# Fitting a minibinder to phosphoribosyl-AMP cyclohydrolase

A phenylalanine sits on a helix of bacterial phosphoribosyl-AMP cyclohydrolase, its oily ring right next to an aspartate. More aspartates are scattered over the nearby helix and loops, so a binder at this site meets both grease and negative charge. Here we follow a 72-residue minibinder as a script mutates it against that surface.

Target sequence: MRNVKLPSLVALSLTTVFLTGCATAQSQQLQNEAGKVASQSVSPAVVDNQLLYSDVCISEREVVEAQKMWGDGIVRIGSVFSAKGDYKTEAADFIQDMYGYDLSSVLFKPTLAAKVQFRSSFDAALSYFVGDNASYSEDKGFAIKPYTNVKFENVGIINNSCSMAVAMGNYYFSDTKGGETKVEYTFAYVKDKSGKLRIVAHQSSLPYSPS

Starting binder: EKLSDLQMHQVNTYLAVMKIYKKEGNKKKYEKNKEKLIELLKVYLKSPEMFEQVAKESPIGKEVAEEAVAQM

Co-folded model of the target and the binder:
Amino acid sequence: MRNVKLPSLVALSLTTVFLTGCATAQSQQLQNEAGKVASQSVSPAVVDNQLLYSDVCISEREVVEAQKMWGDGIVRIGSVFSAKGDYKTEAADFIQDMYGYDLSSVLFKPTLAAKVQFRSSFDAALSYFVGDNASYSEDKGFAIKPYTNVKFENVGIINNSCSMAVAMGNYYFSDTKGGETKVEYTFAYVKDKSGKLRIVAHQSSLPYSPS
Amino acid sequence: EKLSDLQMHQVNTYLAVMKIYKKEGNKKKYEKNKEKLIELLKVYLKSPEMFEQVAKESPIGKEVAEEAVAQM
Repeated sequence: MRNVKLPSLVALSLTTVFLTGCATAQSQQLQNEAGKVASQSVSPAVVDNQLLYSDVCISEREVVEAQKMWGDGIVRIGSVFSAKGDYKTEAADFIQDMYGYDLSSVLFKPTLAAKVQFRSSFDAALSYFVGDNASYSEDKGFAIKPYTNVKFENVGIINNSCSMAVAMGNYYFSDTKGGETKVEYTFAYVKDKSGKLRIVAHQSSLPYSPS
Repeated sequence: EKLSDLQMHQVNTYLAVMKIYKKEGNKKKYEKNKEKLIELLKVYLKSPEMFEQVAKESPIGKEVAEEAVAQM
């Protein structure tokens, strides 16, 4: 009886939903108010997450693409420097595009930073990449060596959490004289509101050299 | 009531970026970052103390804080 299922069952369900809807509406109202109160009492960090981050998961392919963009960015800063162009603006763009300094703390220990080891601010990172900052006198500008190629070789990518992905491996920096430097990395990524991967942790070091 | 260290870190990142673009004469990127910072401050600025925290950072910080308040 195809006709009996639709009108009667839907009408009885709607009638039950009306009675359940009254109780459900009251329960939903209480849950909504509890959620509203919980949202109002939640720390500023939770509010910032809804403003700043995507809840779309991070894929391995997206990490590999972000690594490529990072390497190309290093090469481009160096190319602009060699051409006597505005390499400082290029580096500012690079840091703003690749790193999450406008989102959160960024845990950055770059290889060549010895005196101010941790580059926790945008200005500290900029100085590391392009130098010319009296507050960071050790900096010669990593990106204005310059390098002509950066090759990534992942040992692994951990992305089983939607909110963060971690990659570890070696990257190889080619210079203008045919030299290549092997460096170890760890990168941690989050996804911002626009869907772009942002570095929130970056450790970089030379391989251990036993004395 | 004051802005948290994290909120001020975010604000100071934008101010540092804007200072670079202003120095290099890049109006387009300066205004793009100013717009982003204004939207952030419209969410964050809840007290005169918070306004002063931003305004005292630099002339750019004062300008952006004033514009954000004007748009609230």

All structures and outcomes here are computed, reflecting how a model rates a predicted interface, and none is confirmed by experiment.

The binder's first helix runs from the target loop around Tyr101 to Ser104, past that phenylalanine, Phe122, and on to the target helix bearing Thr89, Ala92, Asp93 and Gln96. The binder's second helix also reaches those last two residues. Each candidate is made from the best design so far, called the parent, and is compared with it.

## Candidate 1

The mutation is glutamine 10 to isoleucine, in the first helix. The glutamine hydrogen-bonds to the backbone of target Asp102 and Leu103 and rests against Leu103.

This candidate is expected to be a stronger binder and becomes the parent. Ile10 gives up the hydrogen bonds and lies against both loop residues, while binder Tyr14 loses its bond to target Asp102. Nonpolar cover may be worth more here than polar bonds that must compete with water.

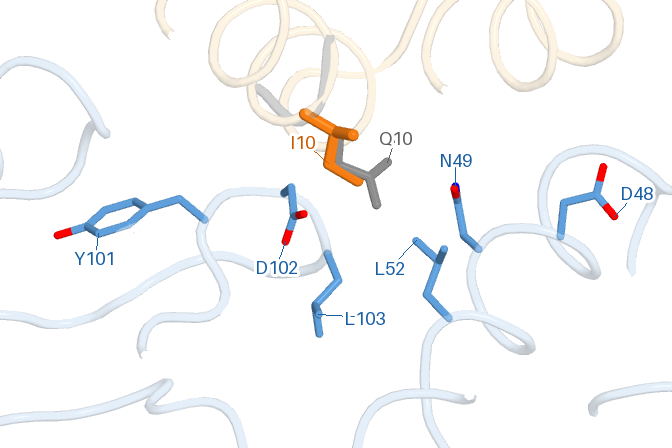
Glutamine 10 to isoleucine near target Asp102 and Leu103, with the old side chain gray, the new one orange and target residues blue. The close-ups each come from a single predicted structure, whose polar contacts are dashed; some don't hold up in repeat predictions, and the text doesn't count them.

## Candidate 2

Two mutations come together: alanine 16 to serine in the first helix, and asparagine 26 to lysine in the following loop. Ala16 only grazes target Phe122 and Asp123, and Asn26 has no lasting contact.

The pair is expected to make a stronger binder, and both mutations carry forward. Ser16 hydrogen-bonds to target Asp123, and Lys26 leans on target Thr89. A hydroxyl and a positive charge both plausibly suit this acidic surface, but their contributions cannot be separated.

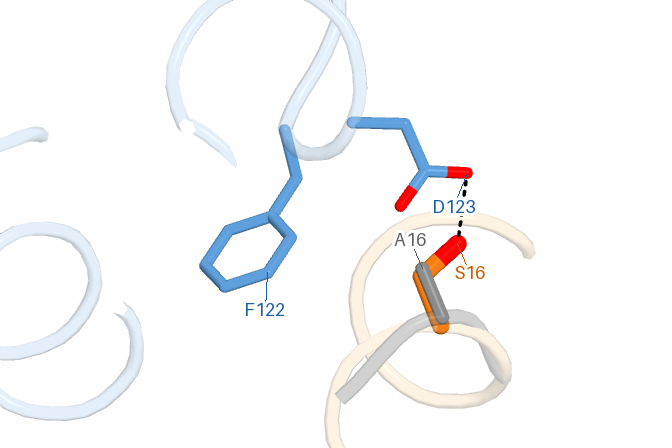
Alanine 16 to serine, beside target Phe122 and Asp123.

## Candidate 3

This candidate combines isoleucine 10 to valine with asparagine 33 to isoleucine. Ile10 covers target Asp102 and Leu103, while Asn33, in the second helix, hydrogen-bonds to target Gln96.

A weaker binder is expected, so the parent stays. The shorter valine no longer reaches Leu103, and Ile33 has no polar group to offer Gln96. Binder Ile20 and Leu40 also lose contacts, and any of these losses could matter.

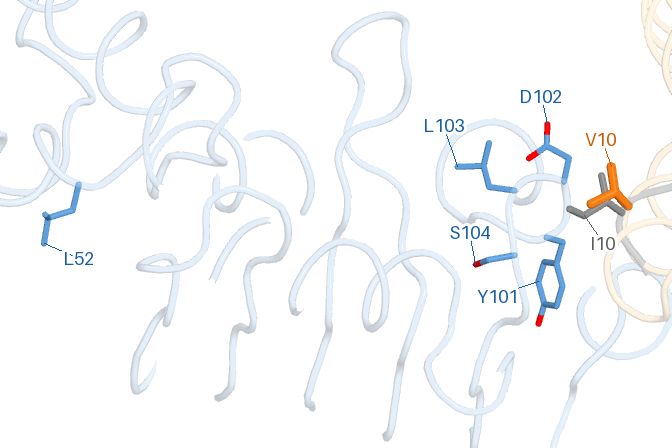
Isoleucine 10 to valine, with target Leu52, Asp102 and Leu103.

## Candidate 4

The mutations are tyrosine 21 to phenylalanine and lysine 29 to phenylalanine. Tyr21 touches target Thr89 and hydrogen-bonds to Asp93 and Gln96. Lys29, in the second helix, forms a salt bridge with the same aspartate.

The result is expected to be a weaker binder. Phe21 still meets Thr89 but lacks the bonding hydroxyl, and Phe29 finds no stable partner. Leaving target Asp93 without these polar partners is a likely cost.

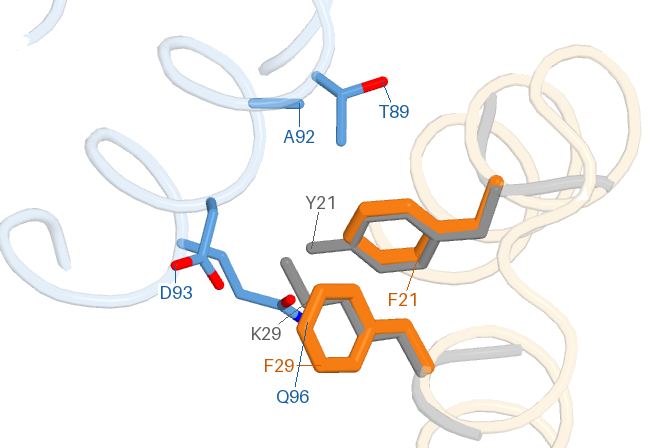
Tyrosine 21 and lysine 29 each to phenylalanine, facing target Thr89, Asp93 and Gln96.

## Candidate 5

Next come histidine 9 to tyrosine and tyrosine 14 to phenylalanine, both in the first helix. His9 hydrogen-bonds to the backbone of target Tyr101 and Ser104, and Tyr14 rests on target Asp102.

Together they are expected to give a weaker binder. Phe14 keeps its contact, while Tyr9 spreads across the target loops and bonds to the backbone of Val106 and Ser120 instead. The wider footprint may not repay the loss of histidine's bonds, though the missing hydroxyl at 14 could also contribute.

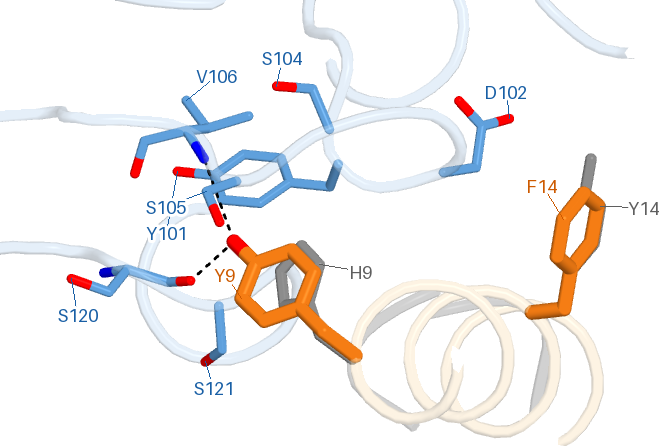
Histidine 9 to tyrosine and tyrosine 14 to phenylalanine, among target Tyr101, Asp102, Ser104 and Ser120.

## Candidate 6

Glutamine 7 to proline alters a first-helix residue that just brushes target Asp48.

This design is expected to be a weaker binder than its parent. Pro7 makes no regular contact, and binder Ile20 and Leu40 slip off target Phe122 and Leu52, respectively. Proline cannot donate a backbone hydrogen bond, so it probably disturbs the helix that carries most of the interface.

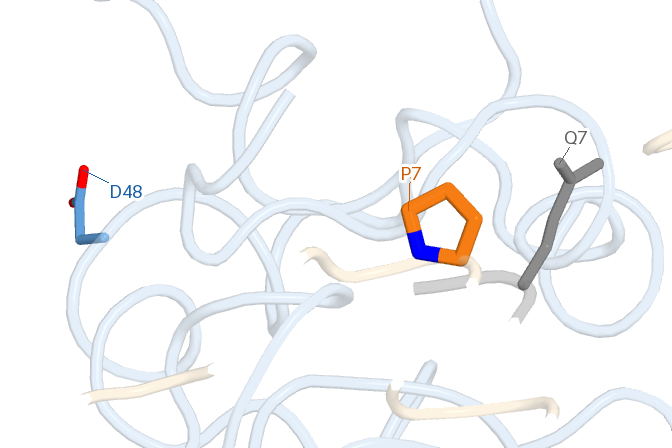
Glutamine 7 to proline, near target Asp48.

## Candidate 7

Leucine 6 to tyrosine puts a ring early in the first helix, where the leucine sits against target Ser104.

The expectation is a much weaker binder. Tyr6 keeps that contact, reaches target Asp48 and bonds to the backbone of Leu103, while binder Leu40 loses target Leu52. These contacts do not explain so large a drop.

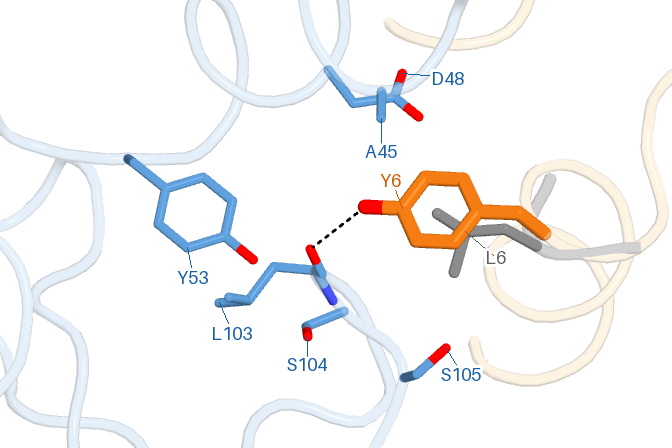
Leucine 6 to tyrosine, with target Asp48, Leu103 and Ser104.

## Candidate 8

Leucine 6 to glutamate is paired with asparagine 33 to aspartate. In the parent, Leu6 touches target Ser104 and Asn33 bonds to target Gln96.

This combination is expected to be a weaker binder. Glu6 gains hydrogen bonds to target Ser105, but Asp33 hardly meets Gln96. The lost bond may be responsible, as may the extra negative charge facing an already acidic site.

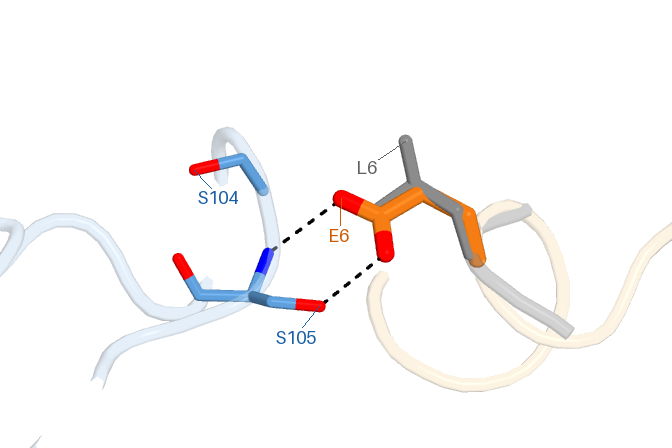
Leucine 6 to glutamate, beside target Ser104 and Ser105.

## Candidate 9

Leucine 6 to glutamine replaces the side chain lying on target Ser104 with a polar one of similar size.

Here too a weaker binder is expected. Gln6 only skims target Leu103 and Ser104. Taken with tyrosine and glutamate, this suggests that leucine's shape and nonpolar surface suit the spot better than polar groups do.

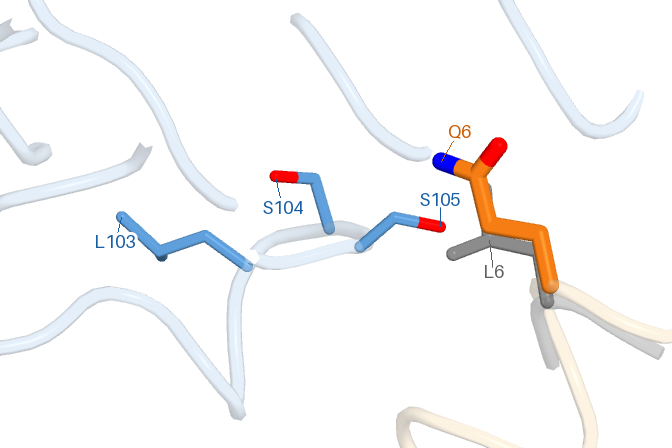
Leucine 6 to glutamine, near target Leu103, Ser104 and Ser105.

## Candidate 10

Isoleucine 10 to valine now appears with lysine 29 to histidine. Ile10 contacts target Asp102 and Leu103, and Lys29 pairs with target Asp93.

The candidate is expected to be a much weaker binder. Val10 loses Leu103, the shorter and mostly neutral His29 makes no salt bridge, and the binder shifts on the target. Loosening two distant anchors at once may account for the size of the effect.

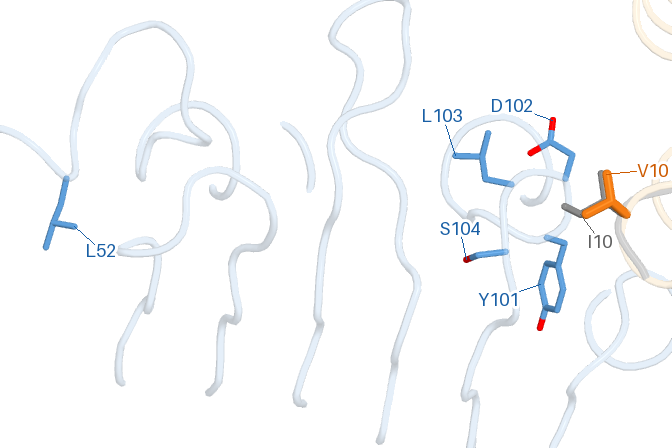
Isoleucine 10 to valine, by the target loop holding Asp102 and Leu103.

## Candidate 11

Serine 16 to asparagine enlarges the residue that hydrogen-bonds to target Asp123.

With this mutation, the design is expected to be a weaker binder. Asn16 keeps a hydrogen bond and also presses against the aspartate. No lost contact explains the result, although the amide may fit less comfortably than a small hydroxyl.

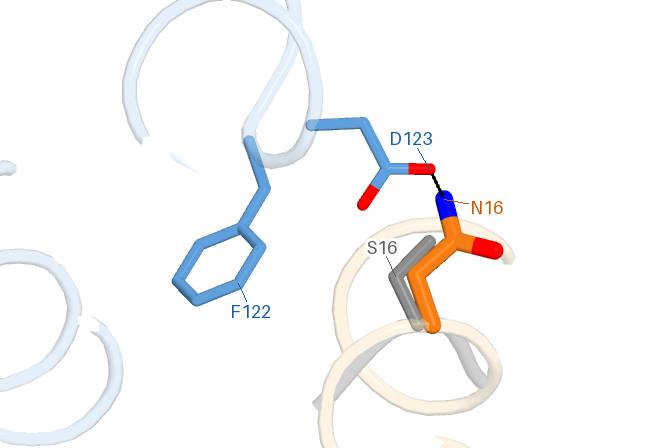
Serine 16 to asparagine, with target Phe122 and Asp123.

## Candidate 12

Serine 16 to tryptophan exchanges the hydroxyl bonded to target Asp123 for a large aromatic group.

A weaker binder is the expected result. Trp16 lies against Asp123 without bonding to it. Covering a carboxylate with a bulky ring, while taking away its partner, is probably a poor trade.

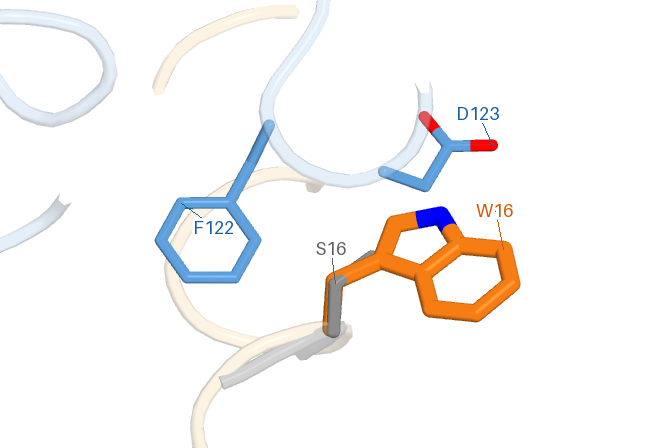
Serine 16 to tryptophan, beside target Phe122 and Asp123.

## Candidate 13

The mutations are histidine 9 to asparagine and lysine 29 to arginine. His9 bonds to the backbone of target Tyr101 and Ser104, and Lys29 makes the salt bridge to target Asp93.

This candidate is expected to bind about as strongly as the parent, which is kept. Asn9 bonds to the backbone of target Ser120 instead and touches Ser121, while Arg29 preserves the salt bridge. Each may be an adequate substitute, or their effects may cancel.

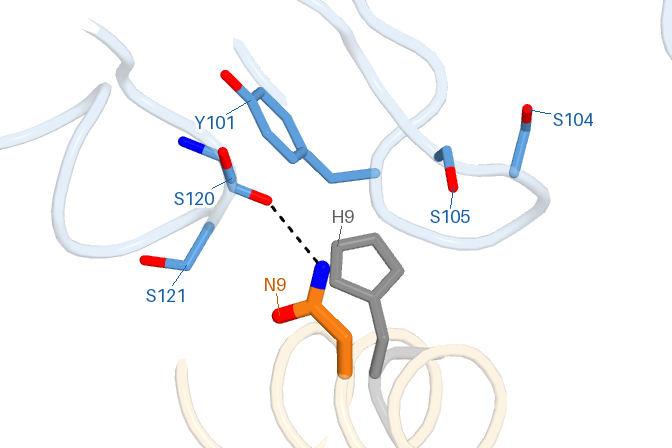
Histidine 9 to asparagine, among target Tyr101, Ser104, Ser120 and Ser121.

## Candidate 14

Valine 17 to threonine swaps a methyl for a hydroxyl in the first helix, where the valine nestles against target Gln96 and Phe122.

The threonine version is expected to be a weaker binder, although it touches the same residues. Since the shape hardly changes, the likely cost is placing a polar group against the phenylalanine ring.

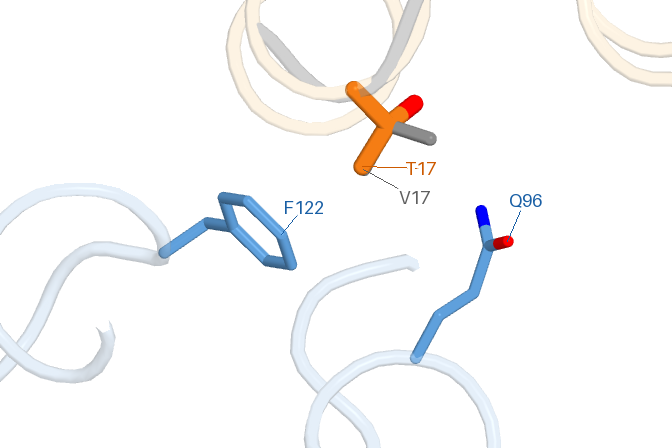
Valine 17 to threonine, with target Gln96 and Phe122.

## Candidate 15

Serine 16 to lysine brings a positive charge to the position that hydrogen-bonds to target Asp123.

It is expected to yield a weaker binder, even though Lys16 forms a salt bridge with that aspartate. Asparagine, tryptophan and lysine differ in chemistry but are all larger than serine, which points to size as the constraint.

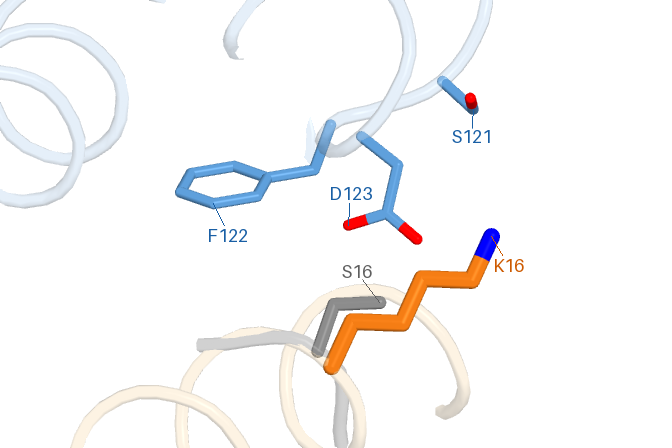
Serine 16 to lysine, near target Ser121, Phe122 and Asp123.

## Candidate 16

Valine 17 to phenylalanine enlarges the nonpolar side chain that meets target Gln96 and Phe122.

Expected binding is essentially unchanged, and the parent keeps its valine. Phe17 holds both contacts and adds target Asp102, while neighboring binder residues gain some contacts and lose others. Set beside threonine, this suggests that nonpolar character matters more here than size.

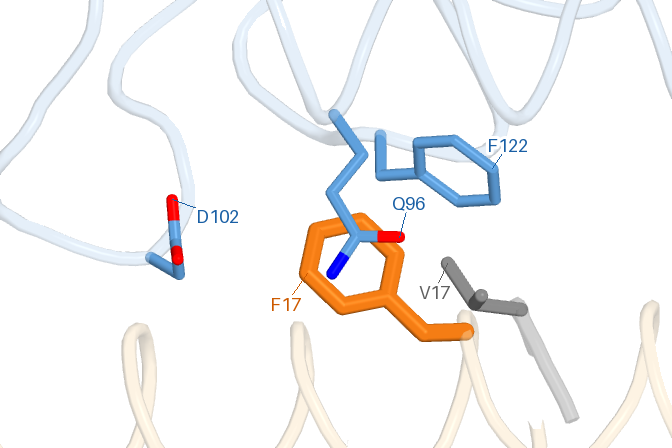
Valine 17 to phenylalanine, with target Gln96, Asp102 and Phe122.

## Candidate 17

Histidine 9 to phenylalanine comes with glutamate 24 to aspartate. His9 bonds to the backbone of target Tyr101 and Ser104. Glu24, late in the first helix, lies against the like-charged target Asp86.

A much weaker binder is expected. Phe9 touches target Ser120 and Ser121, but its ring cannot make histidine's hydrogen bonds. Asp24 bonds to target Thr89 yet stays near Asp86. Losing the backbone bonds is a plausible cause, though neither mutation is tested alone.

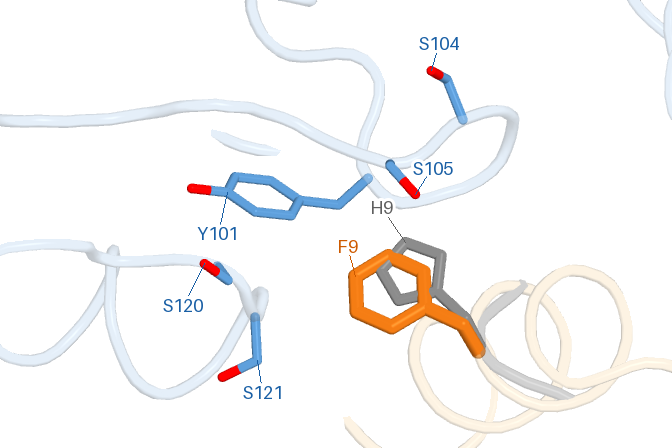
Histidine 9 to phenylalanine near target Tyr101, Ser104, Ser120 and Ser121, with the old binder laid onto the new pose.

## Candidate 18

Isoleucine 20 to valine trims a first-helix side chain that contacts target Ala92 and Phe122.

This candidate is expected to be a stronger binder and becomes the parent. Val20 keeps only Ala92, and the binder shifts, bringing its Ser16 against target Phe122 while its Leu40 leaves target Leu52. The smaller residue may let the helix settle more favorably.

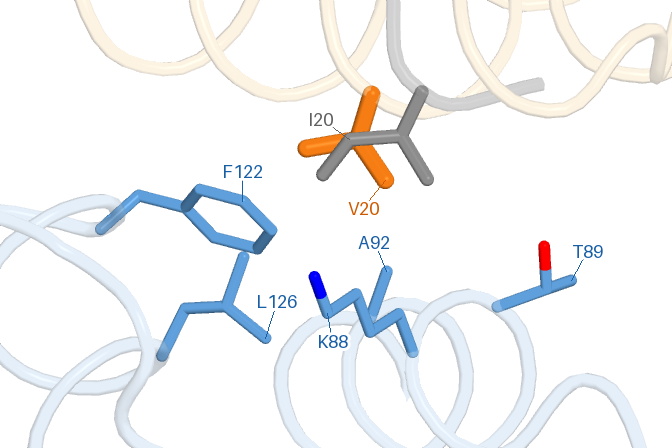
Isoleucine 20 to valine, with target Ala92, Phe122 and Leu126.

## The final design

Candidate 18 is the best design overall: EKLSDLQMHIVNTYLSVMKVYKKEGKKKKYEKNKEKLIELLKVYLKSPEMFEQVAKESPIGKEVAEEAVAQM

It carries glutamine 10 to isoleucine, alanine 16 to serine, isoleucine 20 to valine and asparagine 26 to lysine. It is expected to be a much stronger binder than the starting design, and its interface is predicted with confidence. In this complex, Ile10 also reaches target Leu52, and Lys26 forms a salt bridge with target Asp86.

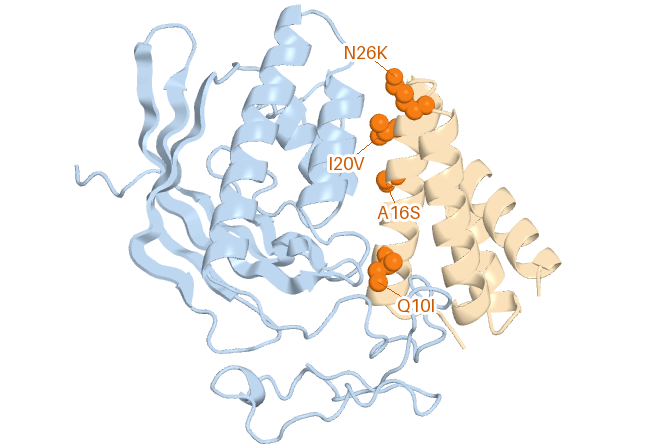
The final complex, with the target pale blue, the binder pale orange and the side chains that differ from the start as orange spheres.

## What this target wants

The predictions favor a helix with well-fitted nonpolar side chains: leucine at 6 against target Ser104, isoleucine at 10 over Asp102 and Leu103, valine or phenylalanine at 17 against Phe122, and valine at 20 on Ala92.

Around these, they favor particular polar partners. Serine suits position 16, beside target Asp123. Evidence from paired mutations, which is less certain, supports histidine or perhaps asparagine at 9 for the target's loop backbone, tyrosine at 21 and lysine or arginine at 29 for target Asp93, and lysine at 26 near target Asp86.

The predictions disfavor proline at 7, polar replacements at 6 or 17, and larger residues at 16. Pairs of mutations that put phenylalanine or tyrosine at 9, shorten Ile10 or break the bond from Asn33 to target Gln96 also fare poorly. On this surface, a side chain of the appropriate size and polarity is often predicted to be worth more than an added hydrogen bond or salt bridge.